Side-chain replacements in a nanobody designed against Christensenella TnpV

A surface that mixes hydrophobic and charged side chains poses a chemical problem: a binder must cover the former without stripping water from the latter and leaving them unpaired. The largely helical site on the TnpV protein of Christensenella is such a surface. All structures and changes in binding described here are predicted, and none is measured.

Target sequence: MIELNYLEEADGTMKPLLEVKETILPLTKYGLMRKKFLKEQMSAVYLSLQVTDSLYEHCREVETRAQDMKERVKKDLRALSKPPETEDFMEMVAYQNGIDHQAEEMVLKEIVYSKEIPTITMKKE

Starting nanobody: QVQLVETGGGLVQPGGSLRLSCTASGFTSNIVRMTWYRQAPGKQRELVAVIYVRAGYTNYTDSVRGRFTISRDNTKNMVYLQMNSLKPEDTAVYYCNVNHDESWGQGTQVTVSS

Backbone model:
Amino acid sequence: MIELNYLEEADGTMKPLLEVKETILPLTKYGLMRKKFLKEQMSAVYLSLQVTDSLYEHCREVETRAQDMKERVKKDLRALSKPPETEDFMEMVAYQNGIDHQAEEMVLKEIVYSKEIPTITMKKE
Amino acid sequence: QVQLVETGGGLVQPGGSLRLSCTASGFTSNIVRMTWYRQAPGKQRELVAVIYVRAGYTNYTDSVRGRFTISRDNTKNMVYLQMNSLKPEDTAVYYCNVNHDESWGQGTQVTVSS
């Protein structure tokens, strides 16, 4: 992560210690899975994204969209199949784990492992 | 802009059938989720059925499971809800939605009455 810091001069002007304020967060689970999927299953697309310097942005977009979709899918599953009315903690944990597993499976198939060719939103030239 | 048009509603006797259709247009992203909701007078809109396009997963609320079938035309932006063995409690305005867009159509009225 590049962190831009400023030093204030006596005349009130700000002097950056680094010229660029750009936060580069490491990819998380779904972004890393997308990167691997492209590299292994869609190598021409992977290369195209690399040479256009778009791979990180693409994988970041995918992981954000996948996580958002996962939360939506979990809401759908809970709305359609109510949790058990139980005081048994383990039964409730099993219900929630089942919802999470089902939602992840769907998100992987719908978004992370999609074979649709990405529309590359290029950087400004 | 997303535009949703629901059709196929009507008045039907208990035990009857209806097929609802939804045409969706104006998307800026791929459709991955298509749904049917319903809203009875004085009640909140409830999710009735969902289809996830690539996973091929469908699911239904308990009160309609086994009676309603959600389906999609692979070549068109259309979703259907086949409703069989209709009951008076299925009376509602039915709405479709895609991806969970905040836009809604006018819906289509389904009335089940003897």

Each round modifies the incumbent, the best design so far, and only an improvement is carried forward. Residues belong to the binder unless assigned to the target.

Round 1 tests Y52F in CDR2, which the model estimates to diminish binding. Y52 rests against target M69, V73 and M106 and hydrogen-bonds to target D76. Phenylalanine retains target V73 and M106 but lacks the hydroxyl, and the missing hydrogen bond probably contributes to the loss.

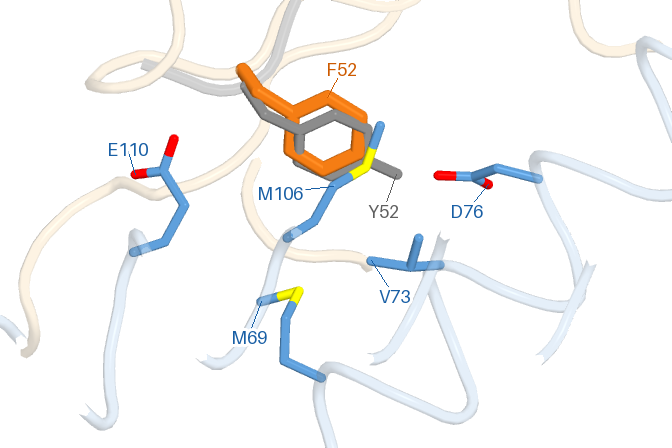
Y52F is shown with the old side chain in gray, the new one in orange, and target M69, V73, D76, M106 and E110 in blue. These views use one predicted model apiece and draw its polar contacts as dashes; the text follows the consensus of the predictions, so the two can differ.

In round 2, R33Y/Y57W is predicted to make the binder far worse at holding the target. In the incumbent, R33 of CDR1 forms a salt bridge with target D76, while Y57 of CDR2 covers target L77 and M106. The variant cannot be placed reliably, and neither replacement can be blamed alone.

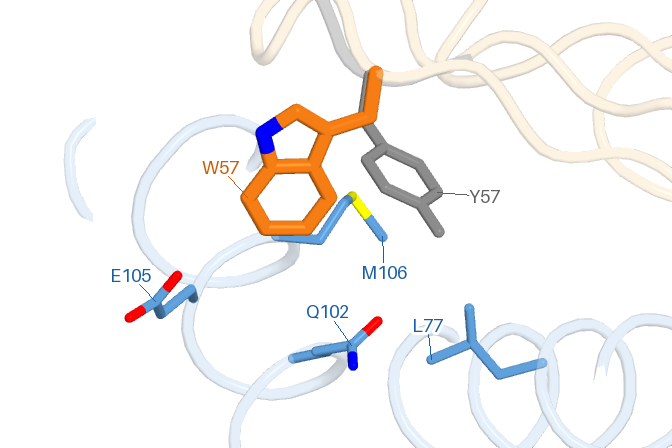
Y57W is shown beside target L77, Q102, E105 and M106.

Round 3 introduces M34E/G56N, and the computed verdict is roughly neutral for binding. Neither position, in CDR1 and CDR2 respectively, touches the target consistently before or after, which may explain the indifference. The pair is not kept.

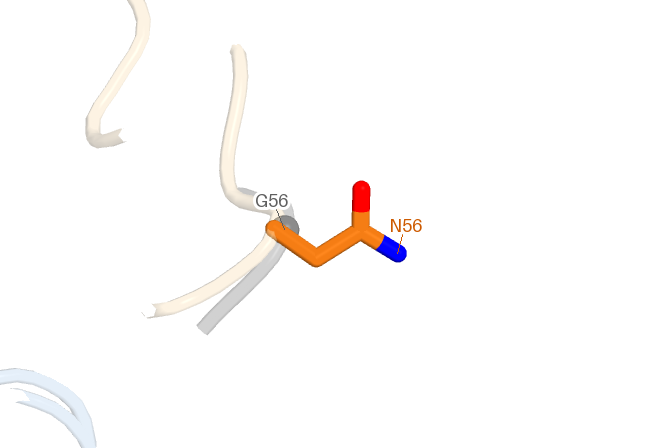
G56N is shown with no target residue near enough to draw.

Against the incumbent, R33Y/H100D in round 4 is modelled as far weaker. It removes the arginine that pairs with target D76 and the CDR3 histidine that hydrogen-bonds to target R72. No dependable pose emerges, so the roles of the new side chains are unknown.

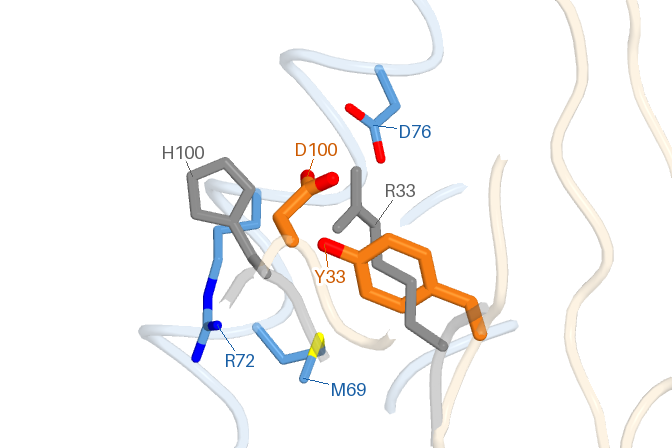
R33Y/H100D is shown with target M69, R72 and D76.

For R33L in round 5, predicted binding is lower. Leucine reaches target M69 but cannot form the salt bridge to target D76, which also loses its hydrogen bond from Y52. A new bond from H100 to that aspartate, and added packing by V32, apparently do not compensate.

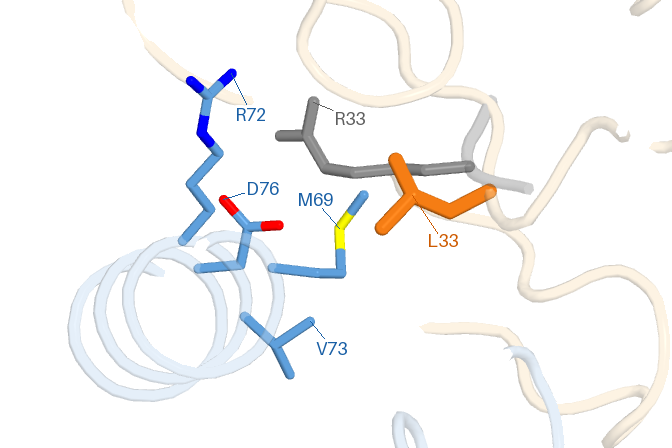
R33L is shown with target M69, R72, V73 and D76.

In round 6, the model estimates that R33M diminishes binding. The flexible methionine lies against target M69 and V73, but again the salt bridge disappears. Together with leucine, it suggests that hydrophobic contact alone at position 33 is a poor exchange for a polar bond to target D76.

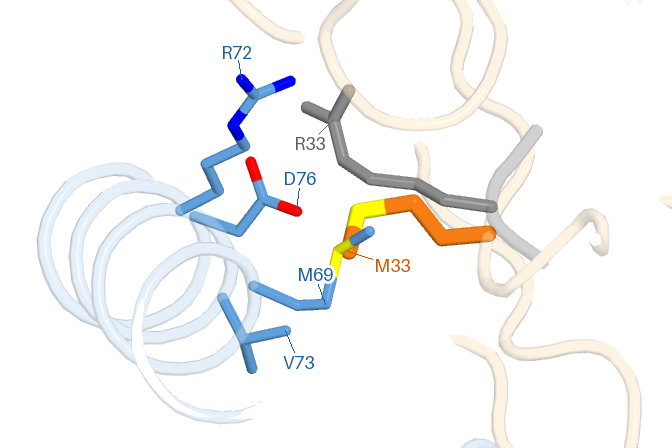
R33M is shown with target M69, R72, V73 and D76.

According to the prediction for round 7, Y52E/A55L makes the binder far worse at holding the target, and its position becomes uncertain. Glutamate would bring a negative charge into the hydrophobic patch beside target D76. Leucine might also crowd the place where the A55 backbone bonds to target E110.

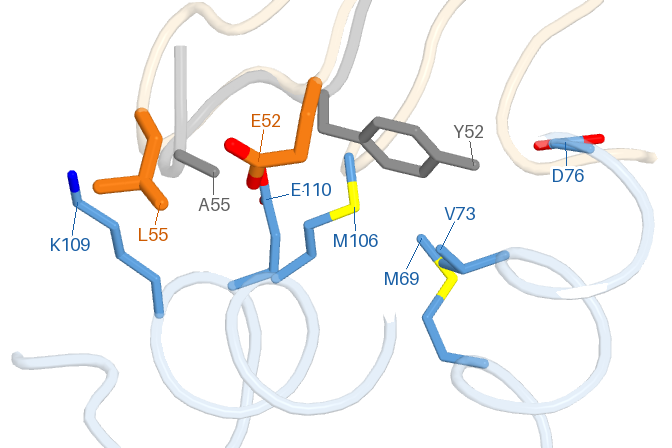
Y52E/A55L is overlaid on the earlier pose near target V73, D76, M106 and E110.

Round 8 introduces R33L/Y57F, and the computed verdict is destabilizing for binding. The charge facing target D76 is removed, along with the hydroxyl of the ring covering target L77 and M106. The pose is unreliable, and since R33L is unfavorable alone, little can be inferred about Y57F.

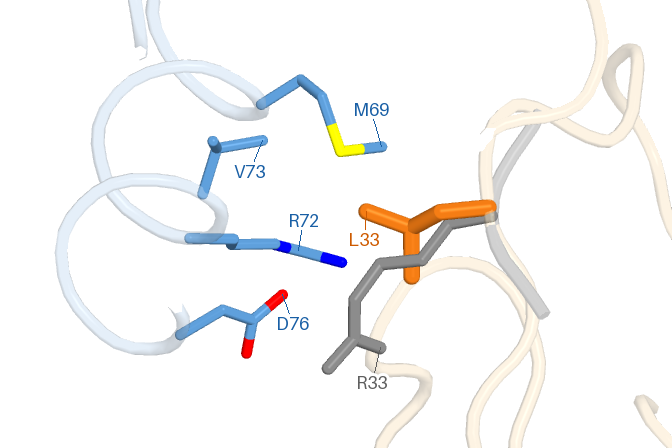
R33L is shown beside target M69, R72, V73 and D76.

Compared with the incumbent, Y52R/R54Y in round 9 is expected to bind far more weakly. The pair trades the ring at 52 for a cation and removes the salt bridge from R54 to target E116. Either change could matter, and there is no trustworthy pose to distinguish them.

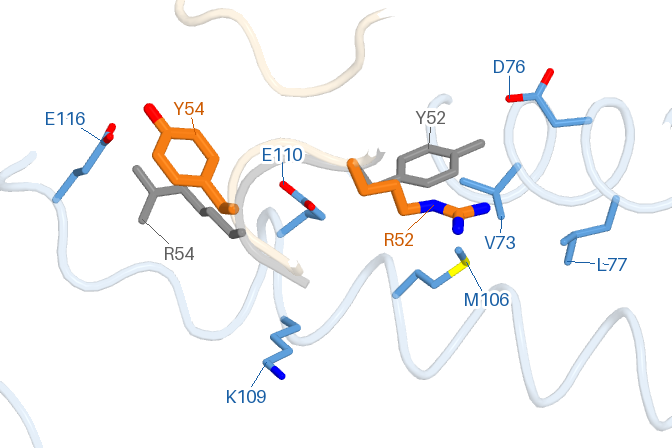
Y52R/R54Y is overlaid on the earlier pose near target V73, D76, M106, E110 and E116.

For H100R in round 10, predicted binding is higher. Histidine leans on target R72 and hydrogen-bonds to it, whereas with arginine the link is a backbone hydrogen bond. Elsewhere, Y52 settles against target D76 and R54 against target K109, so the benefit may come from closer seating of CDR2. H100R is carried forward.

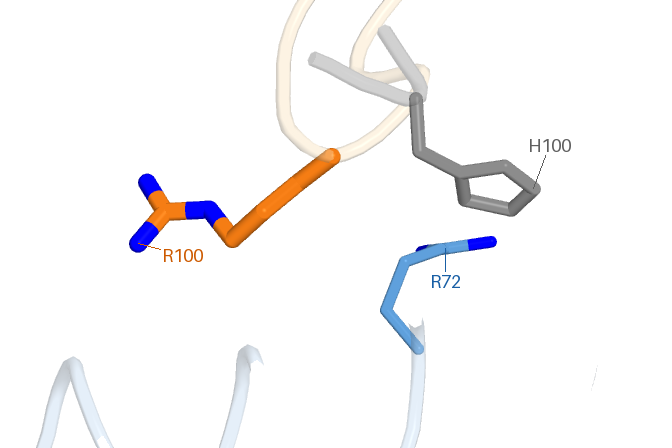
H100R is shown with target R72.

In round 11, the model estimates that Y52K/R54Y greatly diminishes binding, leaving no well-defined pose. Once more the arginine paired with target E116 is removed, and a charge replaces the ring lying on target M69, V73 and M106. That patch probably disfavors charge of either sign, although every such variant includes a second replacement.

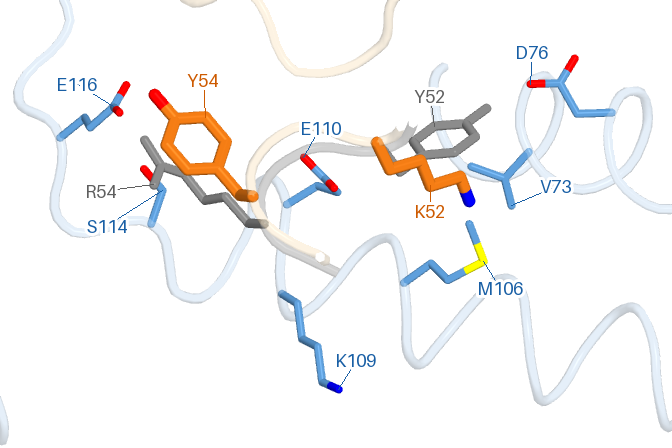
Y52K/R54Y is overlaid on the earlier pose near target V73, D76, M106, E110 and E116.

According to the prediction for round 12, S29E/R54I makes the binder better at holding the target. In CDR1, S29 has no lasting contact, while E29 lies against target R65, albeit near the like charge of target E61. I54 gives up target K109 and the salt bridge to target E116, but keeps its packing and backbone hydrogen bond with target E110. That bridge therefore seems dispensable here. Both replacements are kept, and their contributions cannot be separated.

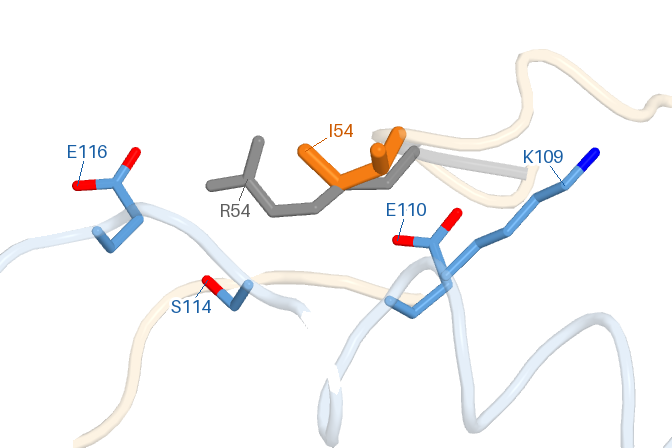
R54I is shown with target K109, E110, S114 and E116.

Round 13 introduces Y52W, and the computed verdict is strongly destabilizing for binding. Tyrosine fits against target V73 and M106 while bonding to target D76, but the tryptophan variant finds no convincing placement. The larger indole may exceed the available space.

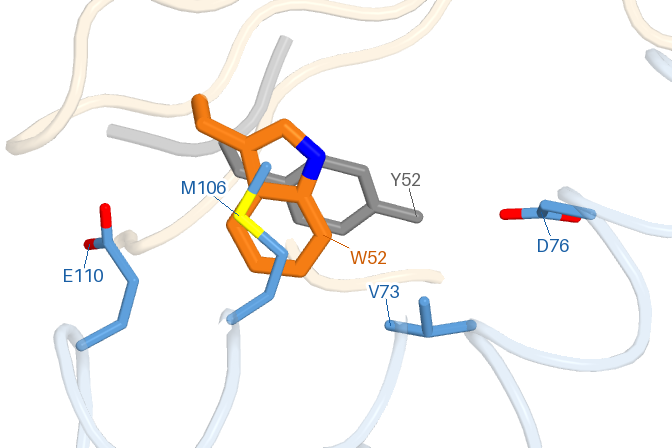
Y52W is shown with target V73, D76, M106 and E110.

Against the incumbent, E29K in round 14 is modelled as far weaker. Lysine loses the contact with target R65 and finds no steady partner. V32 also leaves target E110, N99 leaves target M69, and R100 loses its bond to target R72. Repulsion from the target's nearby arginines could explain this wider loosening.

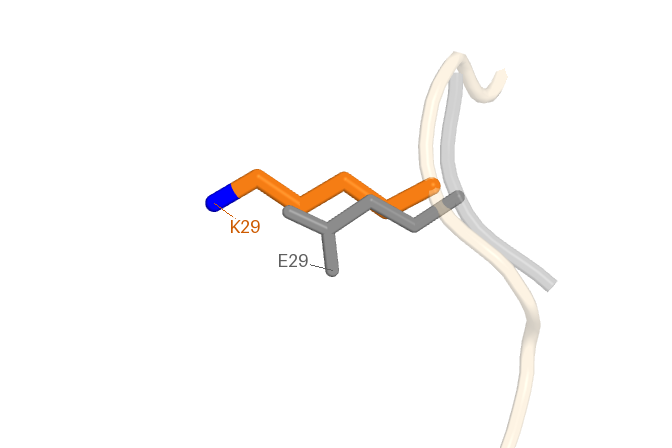
E29K is shown with the old binder overlaid on the new pose and no target residue near enough to draw.

For V32E in round 15, predicted binding is lower. This CDR1 valine sits against target E110, whereas glutamate only grazes target R65, M69 and E110. The backbone bond from V53 to target E110 is also lost, plausibly because the two carboxylates repel each other.

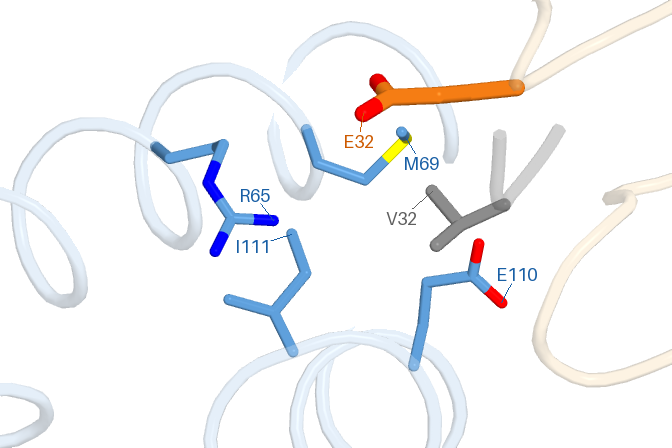
V32E is shown with target R65, M69, E110 and I111.

In round 16, the model estimates that R33Y/Y52F boosts binding, and both replacements are kept. In place of the arginine's salt bridge, Y33 hydrogen-bonds to target D76 and the backbone of target R72, with its ring against target M69, V73 and D76. F52 covers target V73, M106 and E110. Framework Y37 gains a hydrogen bond to target D76, and E29 forms a salt bridge with target R72, which loses its backbone bond with R100.

Y52F is unfavorable alone, and R33Y appears earlier in two very poor variants that retain Y52. A reasonable inference is that the positions are coupled: once Y33 and Y37 satisfy target D76, a hydroxyl at 52 is unnecessary and might even compete.

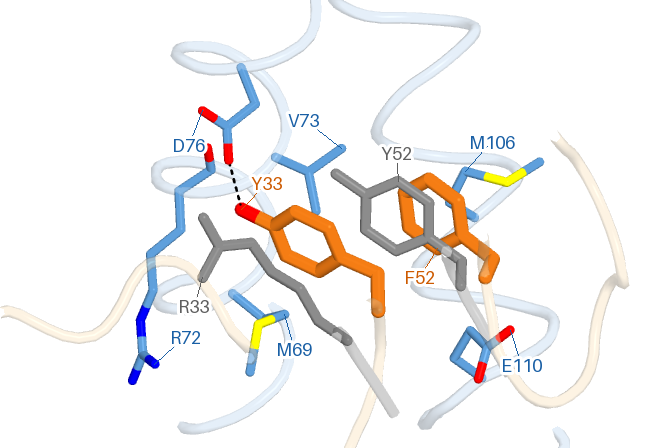
R33Y/Y52F is shown with target M69, R72, V73, D76, M106 and E110.

According to the prediction for round 17, E29Y leaves the binder about as good at holding the target, and E29 stays. Tyrosine makes no persistent contact, so the salt bridge to target R72 is lost at little apparent cost. Avoiding a positive charge at 29 may matter more than supplying a negative one.

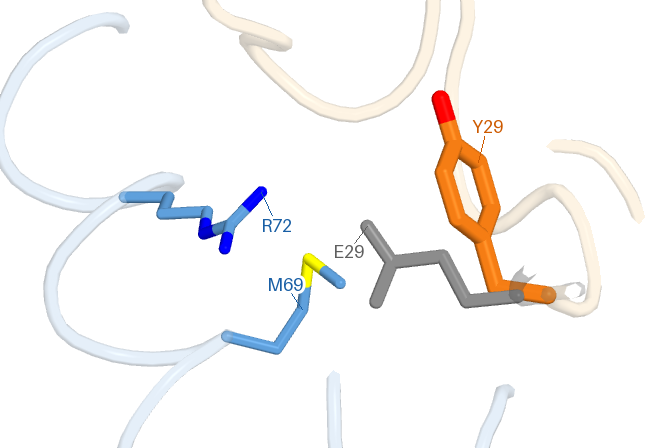
E29Y is shown with target M69 and R72.

The best design overall is that of round 16, which carries S29E/R33Y/Y52F/R54I/H100R. It is predicted to bind far better than the starting nanobody, with a confidently modelled interface.

Final sequence: QVQLVETGGGLVQPGGSLRLSCTASGFTENIVYMTWYRQAPGKQRELVAVIFVIAGYTNYTDSVRGRFTISRDNTKNMVYLQMNSLKPEDTAVYYCNVNRDESWGQGTQVTVSS

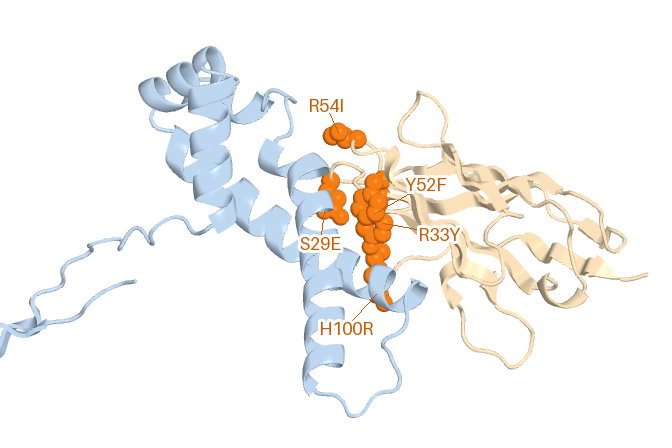
The final complex is shown with the target in pale blue, the binder in pale orange, and side chains that differ from the start as orange spheres.

The predictions favor an aromatic core, Y33 together with F52, over target M69, V73 and M106, with polar partners for target D76 supplied by Y33, Y37 and a salt bridge from R100. Backbone hydrogen bonds from positions 53 to 55 hold target E110, and an uncharged isoleucine suffices at 54. A small hydrophobic residue suits position 32, against target M69, E110 and I111. Around this core, L47, V50 and N59 cover target L80, Y57 bonds to target Q102, and N30 bonds to target E116, although none of these is tested alone.

The predictions disfavor tryptophan and probably any charge at 52, glutamate at 32, lysine at 29, and purely hydrophobic chains at 33. They favor removing the hydroxyl at 52 only in combination with tyrosine at 33, where another hydroxyl takes over the bond to target D76.